The target is PhnG, a protein of the phosphonate C-P lyase system from Alphaproteobacteria, and the starting design is a 75-residue minibinder. All structures and binding effects described here come from computed models of the complex, not from measurements.

Target sequence: MTPKSAAPDPDCVQSERRHWMGVLARAPIDLLRASFEDCPQCADVRRLVGPEIGLIQLRAKTPVTKTAFHLGEATVSRCVVELAGRRGYGVVLGSDLERAELVAVFDALLQDPQMYGELRPKLLQPAESAISVSRQRRANTAQATAAHFFTAARGGKTP

Starting design: HDPEREELKRAFSEMLKFILEDLLEEYAEQLDPDEPVELEVSVRFPSSTFRLRFVREPNGTPFEVVSVEVEVHHQ

Predicted complex (target, then binder):
């Protein structure tokens, strides 16, 4: 028997939010767009921050052998919105302002248990199915590790 | 001292942590697993700059966030 939606465990809430953030970051863009267009509440989105593009820079330092050195860099897009009394946060790798905003929108909506119940079959489950099909095809033909869902957004697109 | 801005800083820093964990694991393949490592991650947006510090002990522990600093850029 599933418990009521009231008073969830904080660790369980963070794990579930991490999960849907990963699903949203990898969802087909047309699915995100269609879900946005089919959502009356989305007309009331208020942008608090962005959408905007930033730069991640990584520097490493080992106290044993050497001084600090540059390890890598990546572009990142973010947006923070307010919708339905909640703040939603979108962070995606690459220069993808539309996805950053759409992720923020659905992050806000999914925090509402009633909206979560509506969006799970409509958005999350179809997105999970699309991601799963892609993984199975890679597993059937070659070894694939689809753990980097946020790096699939934009970062290495141009061959 | 702005409570709304502090909430935005905290919540966004947690989202950055989630995104960065997978990125750090990818870059960690370049690092000697037998050495302790400190990573400084700078994320610069037009509106703000975030600095996160991660550490990893040599015994195969995952990276842990040890500090987060945010500088808000006023326009």
């Amino acid at each position: 028997m599933t418990p009521k939606s009231a008073a969830p465990d904080p660790d369980c809430v963070q794990s579930e939010r991490r999960h849907w953030m990963g699903v949203l970051a990898r969802a087909p863009i047309d699915l995100l767009r269609a879900s946005f267009e089919d959502c009356p509440q989305c007309a009331d989105v208020r942008r608090l921050v962005g959408p905007e593009i930033g730069l991640i820079q990584l520097r490493a330092k080992t106290p044993v052998t050497k001084t600090a050195f540059h390890l890598g860099e990546a572009t990142v897009s973010r947006c923070v919105v307010e919708l339905a009394g909640r703040r939603g946060y979108g962070v995606v790798l690459g220069s993808d302002l539309e996805r950053a905003e759409l992720v923020a929108v659905f992050d806000a909506l999914l925090q509402d248990p009633q909206m979560y119940g509506e969006l799970r079959p409509k958005l999350l489950q179809p997105a999970e199915s699309a991601i799963s099909v892609s993984r199975q095809r890679r597993a059937n033909t070659a070894q694939a590790t689809a753990a980097h869902f946020f790096t699939a957004a934009r970062g290495g697109k141009t061959p | 001292h702005d409570p709304e801005r502090e909430e935005l800083k905290r919540a966004f820093s947690e989202m950055l942590k989630f995104i960065l964990e997978d990125l750090l694991e990818e870059y960690a393949e370049q690092l000697d697993p037998d050495e302790p490592v400190e990573l400084e991650v700078s994320v610069r947006f037009p509106s703000s700059t975030f600095r996160l510090r991660f550490v990893r002990e040599p015994n195969g522990t995952p990276f842990e966030v040890v500090s987060v600093e945010v500088e808000v850029h006023h326009q």

The binder's first strand pairs with a target strand, with binder E38, E40, S42 and R44 making backbone hydrogen bonds to target K61, R59, Q57 and L55. Its first helix lies across the target's sheet, bringing hydrophobic side chains against target Y89, V91, L93, I56 and L58. Just past the paired strand, binder F45 and S47 meet target E52 and R78. Each mutant is compared with the parent sequence, meaning the best design so far.

## Mutant 1: position 47

Introducing S to T at position 47 leaves predicted affinity essentially unchanged. Threonine keeps a hydroxyl in this binder loop and still hydrogen bonds to target E52 and R78. A backbone hydrogen bond to E52 gives way to simple contact, apparently an even trade. The parent sequence stays.

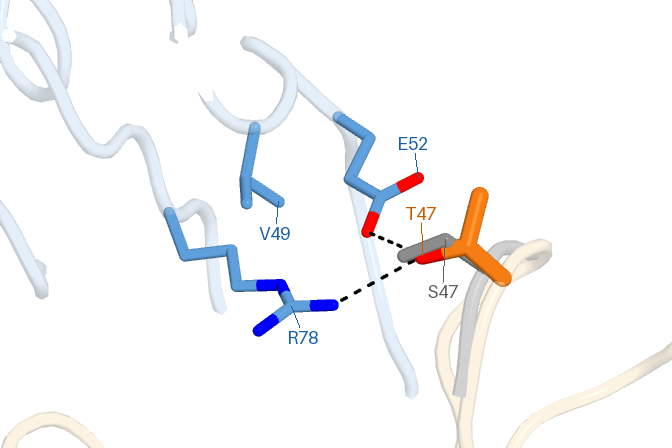
S to T at position 47 near target V49, E52 and R78, with the old side chain gray, the new one orange and target residues blue. Each close-up shows one of several predicted models, with close polar atoms joined by dashes; the discussion ignores those that don't recur across predictions.

## Mutant 2: positions 22 and 23

The variant with D to I at position 22 and L to Y at position 23 is predicted to engage the target less strongly than the parent sequence. Binder I22 only grazes target G22 and R26. The larger Y23 leaves target I56 and L58 for L93, and binder L20 and L24 also lose hold of I56 and L58. The helix may fit less well, but the two effects cannot be separated. Both substitutions are dropped.

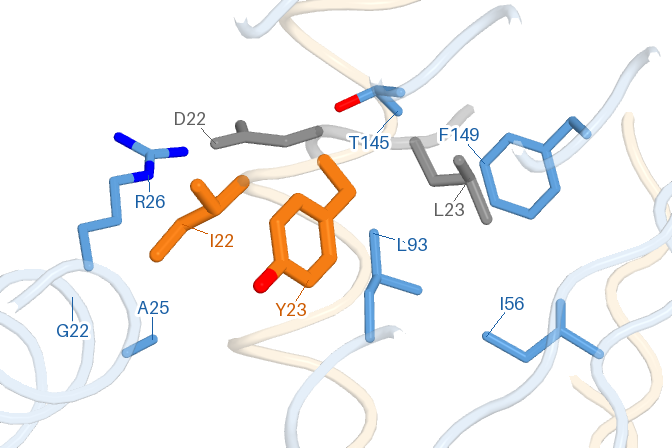
D to I at position 22 and L to Y at position 23, with target G22, R26, I56 and L93.

## Mutant 3: positions 8 and 23

Under L to N at position 8 and L to I at position 23, modelled affinity holds steady. Binder N8 keeps target Y89 but loses R87, while I23 moves from target I56 and L58 to L93. Binder L20 and L24 lose the same contacts as in mutant 2, so those losses alone do not explain that result. Neither substitution is kept.

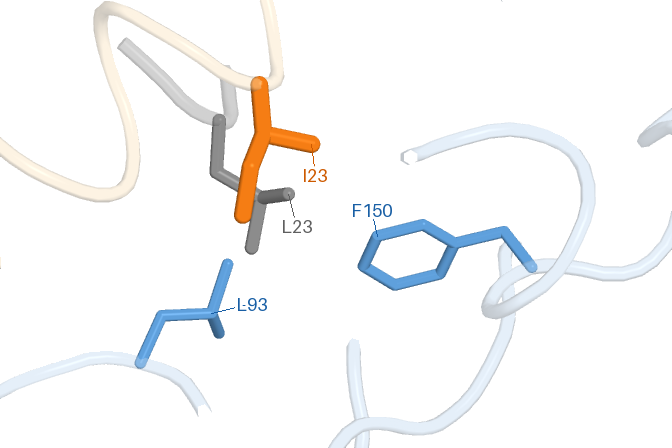
L to I at position 23 with target L93 and F150, the old binder overlaid on the new pose.

## Mutant 4: position 12

In comparison to the parent sequence, the binder carrying F to M at position 12 shows a gain in predicted affinity. Both side chains reach from the helix to target R78, Y89 and V91, so the contacts do not explain the gain. Flexible methionine may settle among these residues more easily than a rigid ring. This mutant becomes the parent sequence.

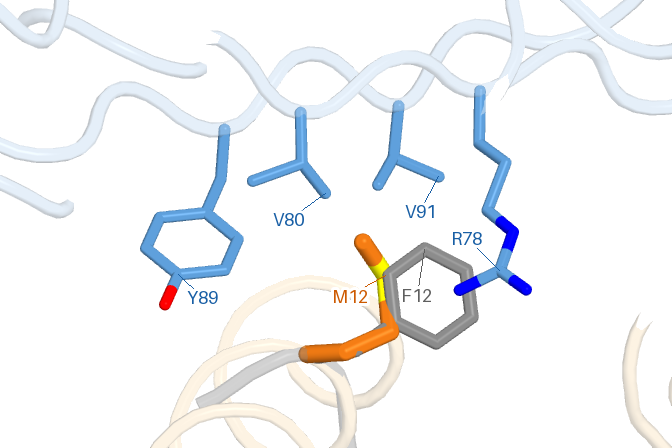
F to M at position 12 among target R78, V80, Y89 and V91.

## Mutant 5: positions 19 and 38

When you put in I to L at position 19 and E to N at position 38, expected affinity holds. Binder L19 keeps target V91 and L93 and adds V92, though binder M12 loses target Y89. Binder N38 retains the hydrogen bond to target K61, which needs only the backbone. The parent sequence stays.

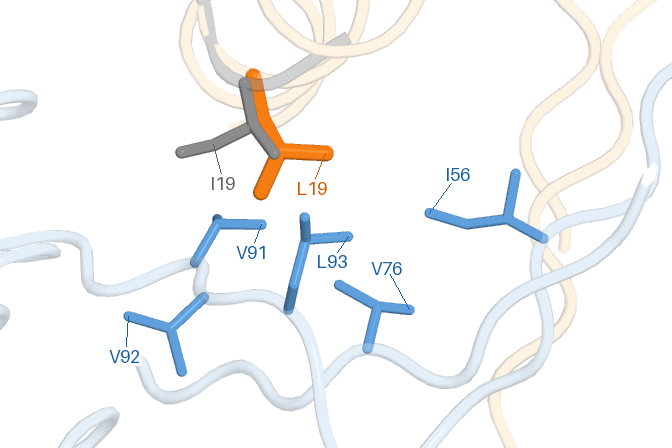
I to L at position 19 beside target V91, V92 and L93.

## Mutant 6: position 42

With S to T at position 42 in place, the binder is predicted to match the parent sequence. Either residue bonds to target Q57 through the backbone. Threonine generally suits strands, but it adds no contact here and is not kept.

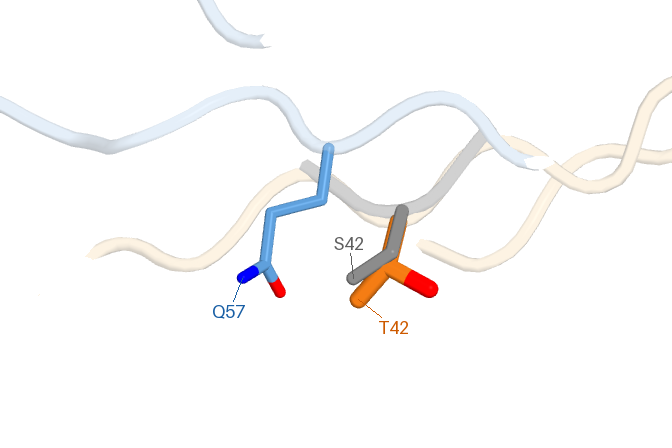
S to T at position 42 next to target Q57.

## Mutant 7: positions 8 and 21

Introducing L to V at position 8 and E to D at position 21 leaves computed affinity about the same. The smaller binder V8 trades target Y89 for V80 and still touches R87. Binder D21 keeps the negative charge and the salt bridge to target R18. Neither conservative substitution goes forward.

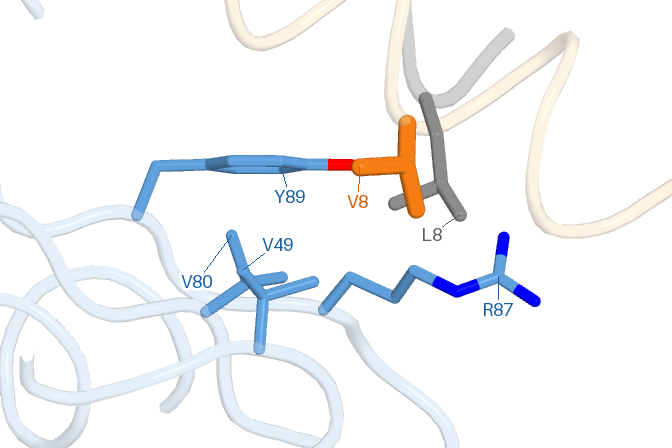
L to V at position 8 with target V49, V80, R87 and Y89.

## Mutant 8: position 4

The E to K variant at position 4 is predicted to engage the target as strongly as the parent sequence. Reversing the charge at the start of the helix removes a salt bridge to target R87, while a backbone hydrogen bond to it survives. That bridge seems to contribute little. The parent sequence stays.

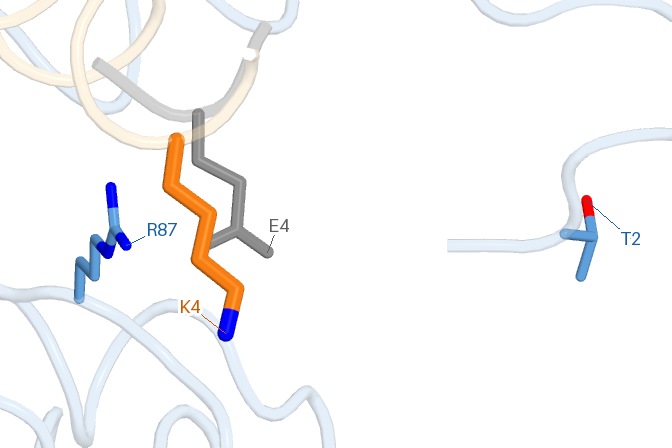
E to K at position 4 with target T2 and R87.

## Mutant 9: positions 14 and 38

Under E to K at position 14 and E to M at position 38, predicted affinity holds steady. Binder position 14 only brushes target Q14, whichever charge it carries. Binder M38 keeps the backbone bond to target K61 and now also rests against that residue, with no evident benefit. Neither is kept.

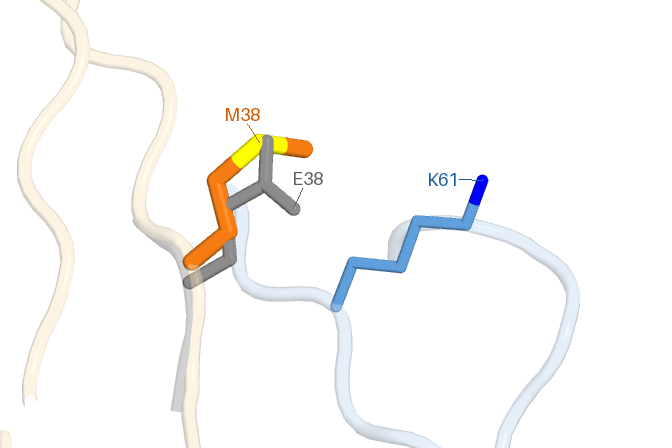
E to M at position 38 next to target K61.

## Mutant 10: positions 43 and 44

Relative to the parent sequence, the binder carrying V to T at position 43 and R to F at position 44 shows a large loss of predicted affinity. Binder T43 still meets target I56, but brings a hydroxyl to a hydrophobic contact. Binder F44 loses the backbone bond to target L55, the pose shifts, and binder M12 leaves target R78 and Y89. Either substitution could be disturbing the strand pairing, and both are dropped.

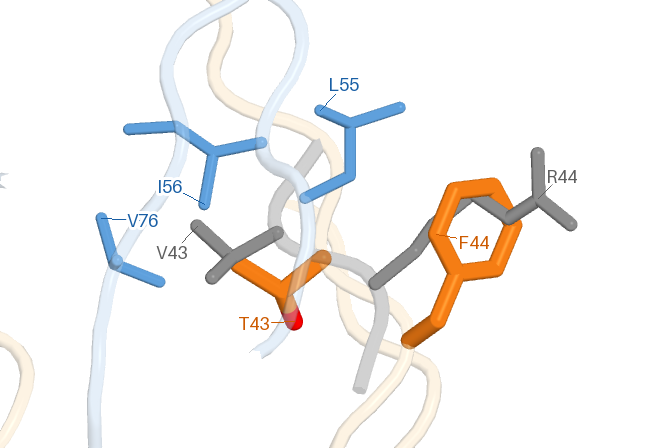
V to T at position 43 and R to F at position 44, with target L55, I56 and V76.

## Mutant 11: positions 12 and 40

When you put in M to L at position 12 and E to K at position 40, modelled affinity falls. Binder L12 keeps target R78 and Y89 but no longer reaches V91. Binder K40 retains its backbone bond to target R59, though it now places a positive charge near that arginine. Shorter reach, repulsion or both could be responsible. The parent sequence stays.

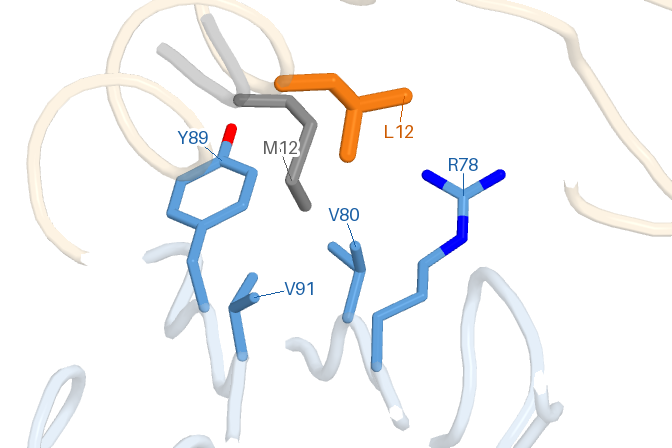
M to L at position 12 among target R78, V80, Y89 and V91.

## Mutant 12: position 43

With V to K at position 43 in place, the binder is predicted to fall far short of the parent sequence. Lysine still touches target I56, but a long, charged side chain probably fits poorly in this hydrophobic spot. Binder M12 again loses target R78 and Y89, suggesting that the disturbance spreads to the helix. The substitution is dropped.

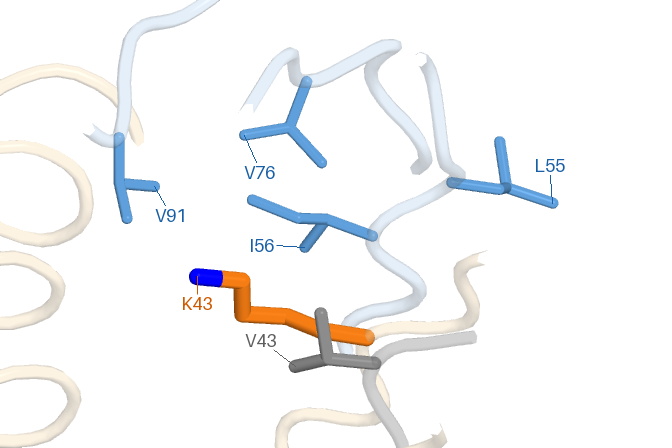
V to K at position 43 with target L55, I56, V76 and V91.

## Mutant 13: positions 9 and 18

Introducing K to E at position 9 and F to D at position 18 increases predicted affinity. Binder K9 has no lasting target contact, whereas E9 forms a salt bridge with target R78. Binder D18 keeps the phenylalanine's contact with target R18 and adds a salt bridge, as binder E21 loses its own. Binder L8 also gains target L48 and V49.

Placing acids opposite arginines plausibly explains the gain, though neither substitution can be credited alone. Both join M12 in the new parent sequence.

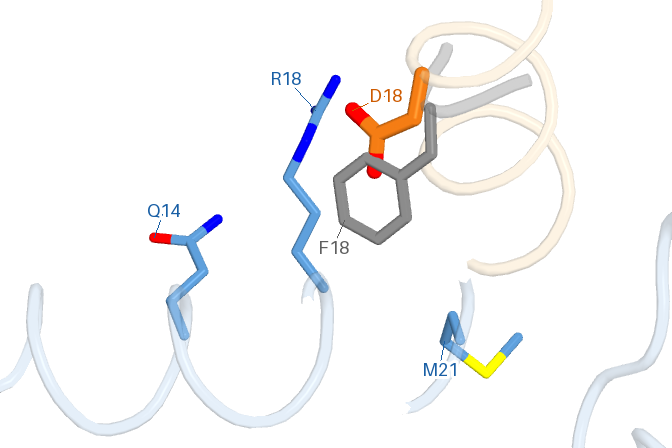
F to D at position 18 with target Q14, R18 and M21.

## Mutant 14: positions 8 and 43

The variant with L to N at position 8 and V to W at position 43 is predicted to engage the target far less strongly than the parent sequence. Binder N8 hydrogen bonds to target R87 but gives up L48, V49, V80 and Y89. Binder W43 touches target I56 and V76, yet may be too bulky there. Mutant 3 tolerates N8, so tryptophan is the likelier cause, although the background differs. Both are dropped.

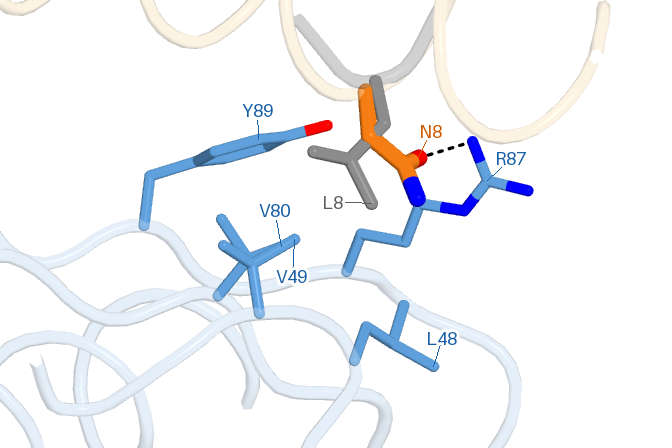
L to N at position 8 with target L48, V49, V80, R87 and Y89.

## Mutant 15: position 19

Under I to R at position 19, expected affinity holds steady. The arginine keeps target V91, trades L93 for A25, and comes close to the positive target R26. A new salt bridge from binder D22 to R26 may offset the repulsion. The parent sequence stays.

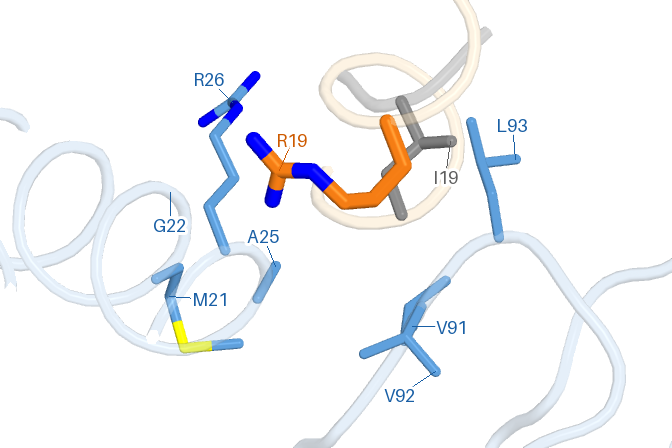
I to R at position 19 with target A25, R26, V91 and L93.

## Mutant 16: positions 8 and 27

Against the parent sequence, the binder carrying L to M at position 8 and Y to K at position 27 shows no real change in predicted affinity. Binder M8 retains only target L48 and R87. Binder K27 keeps target L71 and reaches L58, but loses G72 and a hydrogen bond to the E73 backbone. New contacts from binder L23 and V41 to target L58 may compensate. Neither substitution is kept.

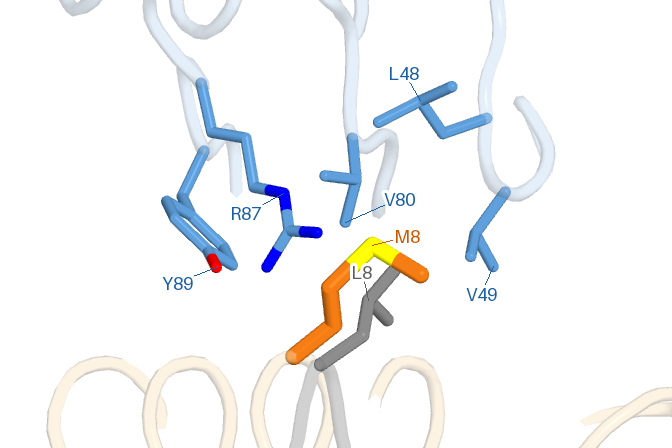
L to M at position 8 with target L48, V49, V80, R87 and Y89.

## Mutant 17: position 48

When you put S to Y at position 48 into the binder, computed affinity falls. Serine on the binder's second strand hardly reaches target R78, whereas tyrosine lies against it. Meanwhile binder L8 loses target L48 and V49, so the ring may be nudging the nearby helix out of place. The parent sequence stays.

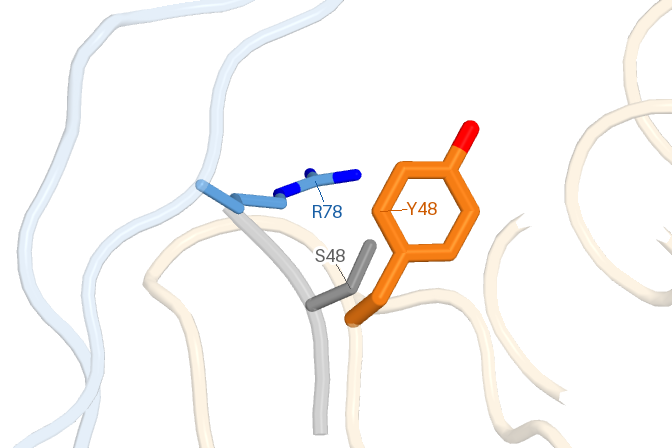
S to Y at position 48 next to target R78.

## Mutant 18: positions 44 and 45

With R to T at position 44 and F to E at position 45 in place, the binder is predicted to underperform the parent sequence. Binder T44 preserves the backbone bond to target L55. Binder E45 gains a salt bridge to target R78, but loses the ring's contacts with I53 and V76 and sits near the negative E52. Lost packing and repulsion are the likely costs, though the substitution is not tested alone. Both are dropped.

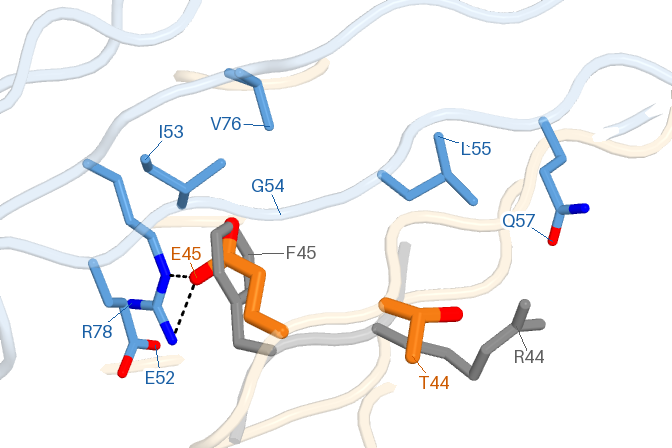
R to T at position 44 and F to E at position 45, with target E52, I53, L55, V76 and R78.

## Mutant 19: position 36

Introducing P to I at position 36 leaves predicted affinity about the same. Proline in this binder loop rests against target P63, while isoleucine only skims target A60, F69 and L71. Several helix contacts rearrange with no net effect, and the substitution is not kept.

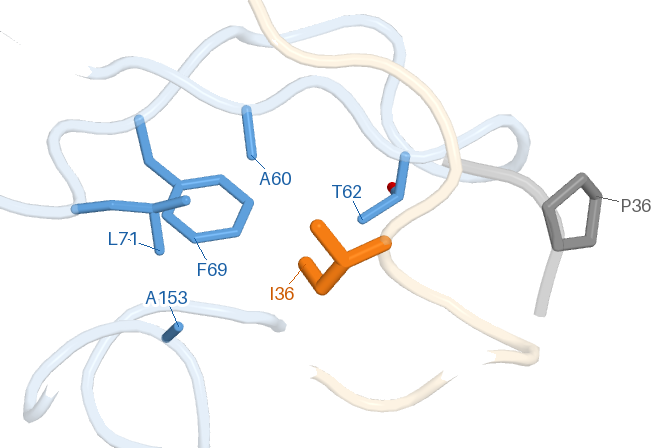
P to I at position 36 with target A60, T62, F69 and L71, the old binder overlaid on the new pose.

## The final design

The best design is mutant 13, which carries K to E at position 9, F to M at position 12 and F to D at position 18. It is predicted to bind more strongly than the starting design, and its interface is modelled with confidence.

Final sequence: HDPEREELERAMSEMLKDILEDLLEEYAEQLDPDEPVELEVSVRFPSSTFRLRFVREPNGTPFEVVSVEVEVHHQ

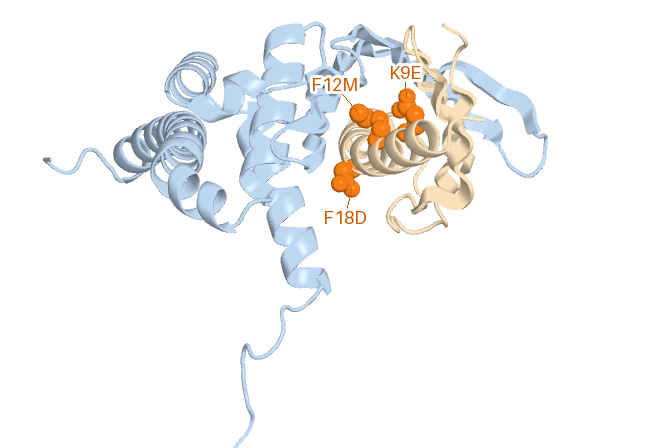
The whole final complex, with the target pale blue, the binder pale orange and side chains that differ from the start as orange spheres.

## What the target wants from a binder

The predictions favor a strand paired with target L55 to K61 through the backbone of binder positions 38, 40, 42 and 44. Positions 38 and 42 accept the other side chains tried. Position 43, against target I56, appears to need a small hydrophobic residue: every mutant replacing its valine fares far worse, although only lysine is tested alone. The models also favor phenylalanine at 45 and a small residue at 48.

On the helix, the predictions favor methionine at 12, against target R78, Y89 and V91, and acids at 9 and 18 together, facing target R78 and R18. Binder L20, L23 and L24 cover target I56, L58 and L93. Positions 4, 8, 14, 19 and 27 tolerate quite different side chains in at least some mutants, as does loop position 36.

The models argue against polar or bulky residues at 43, a large ring at 48, and the pairing of isoleucine at 22 with tyrosine at 23. They also suggest that a salt bridge is a poor reason to give up the aromatic packing at 45.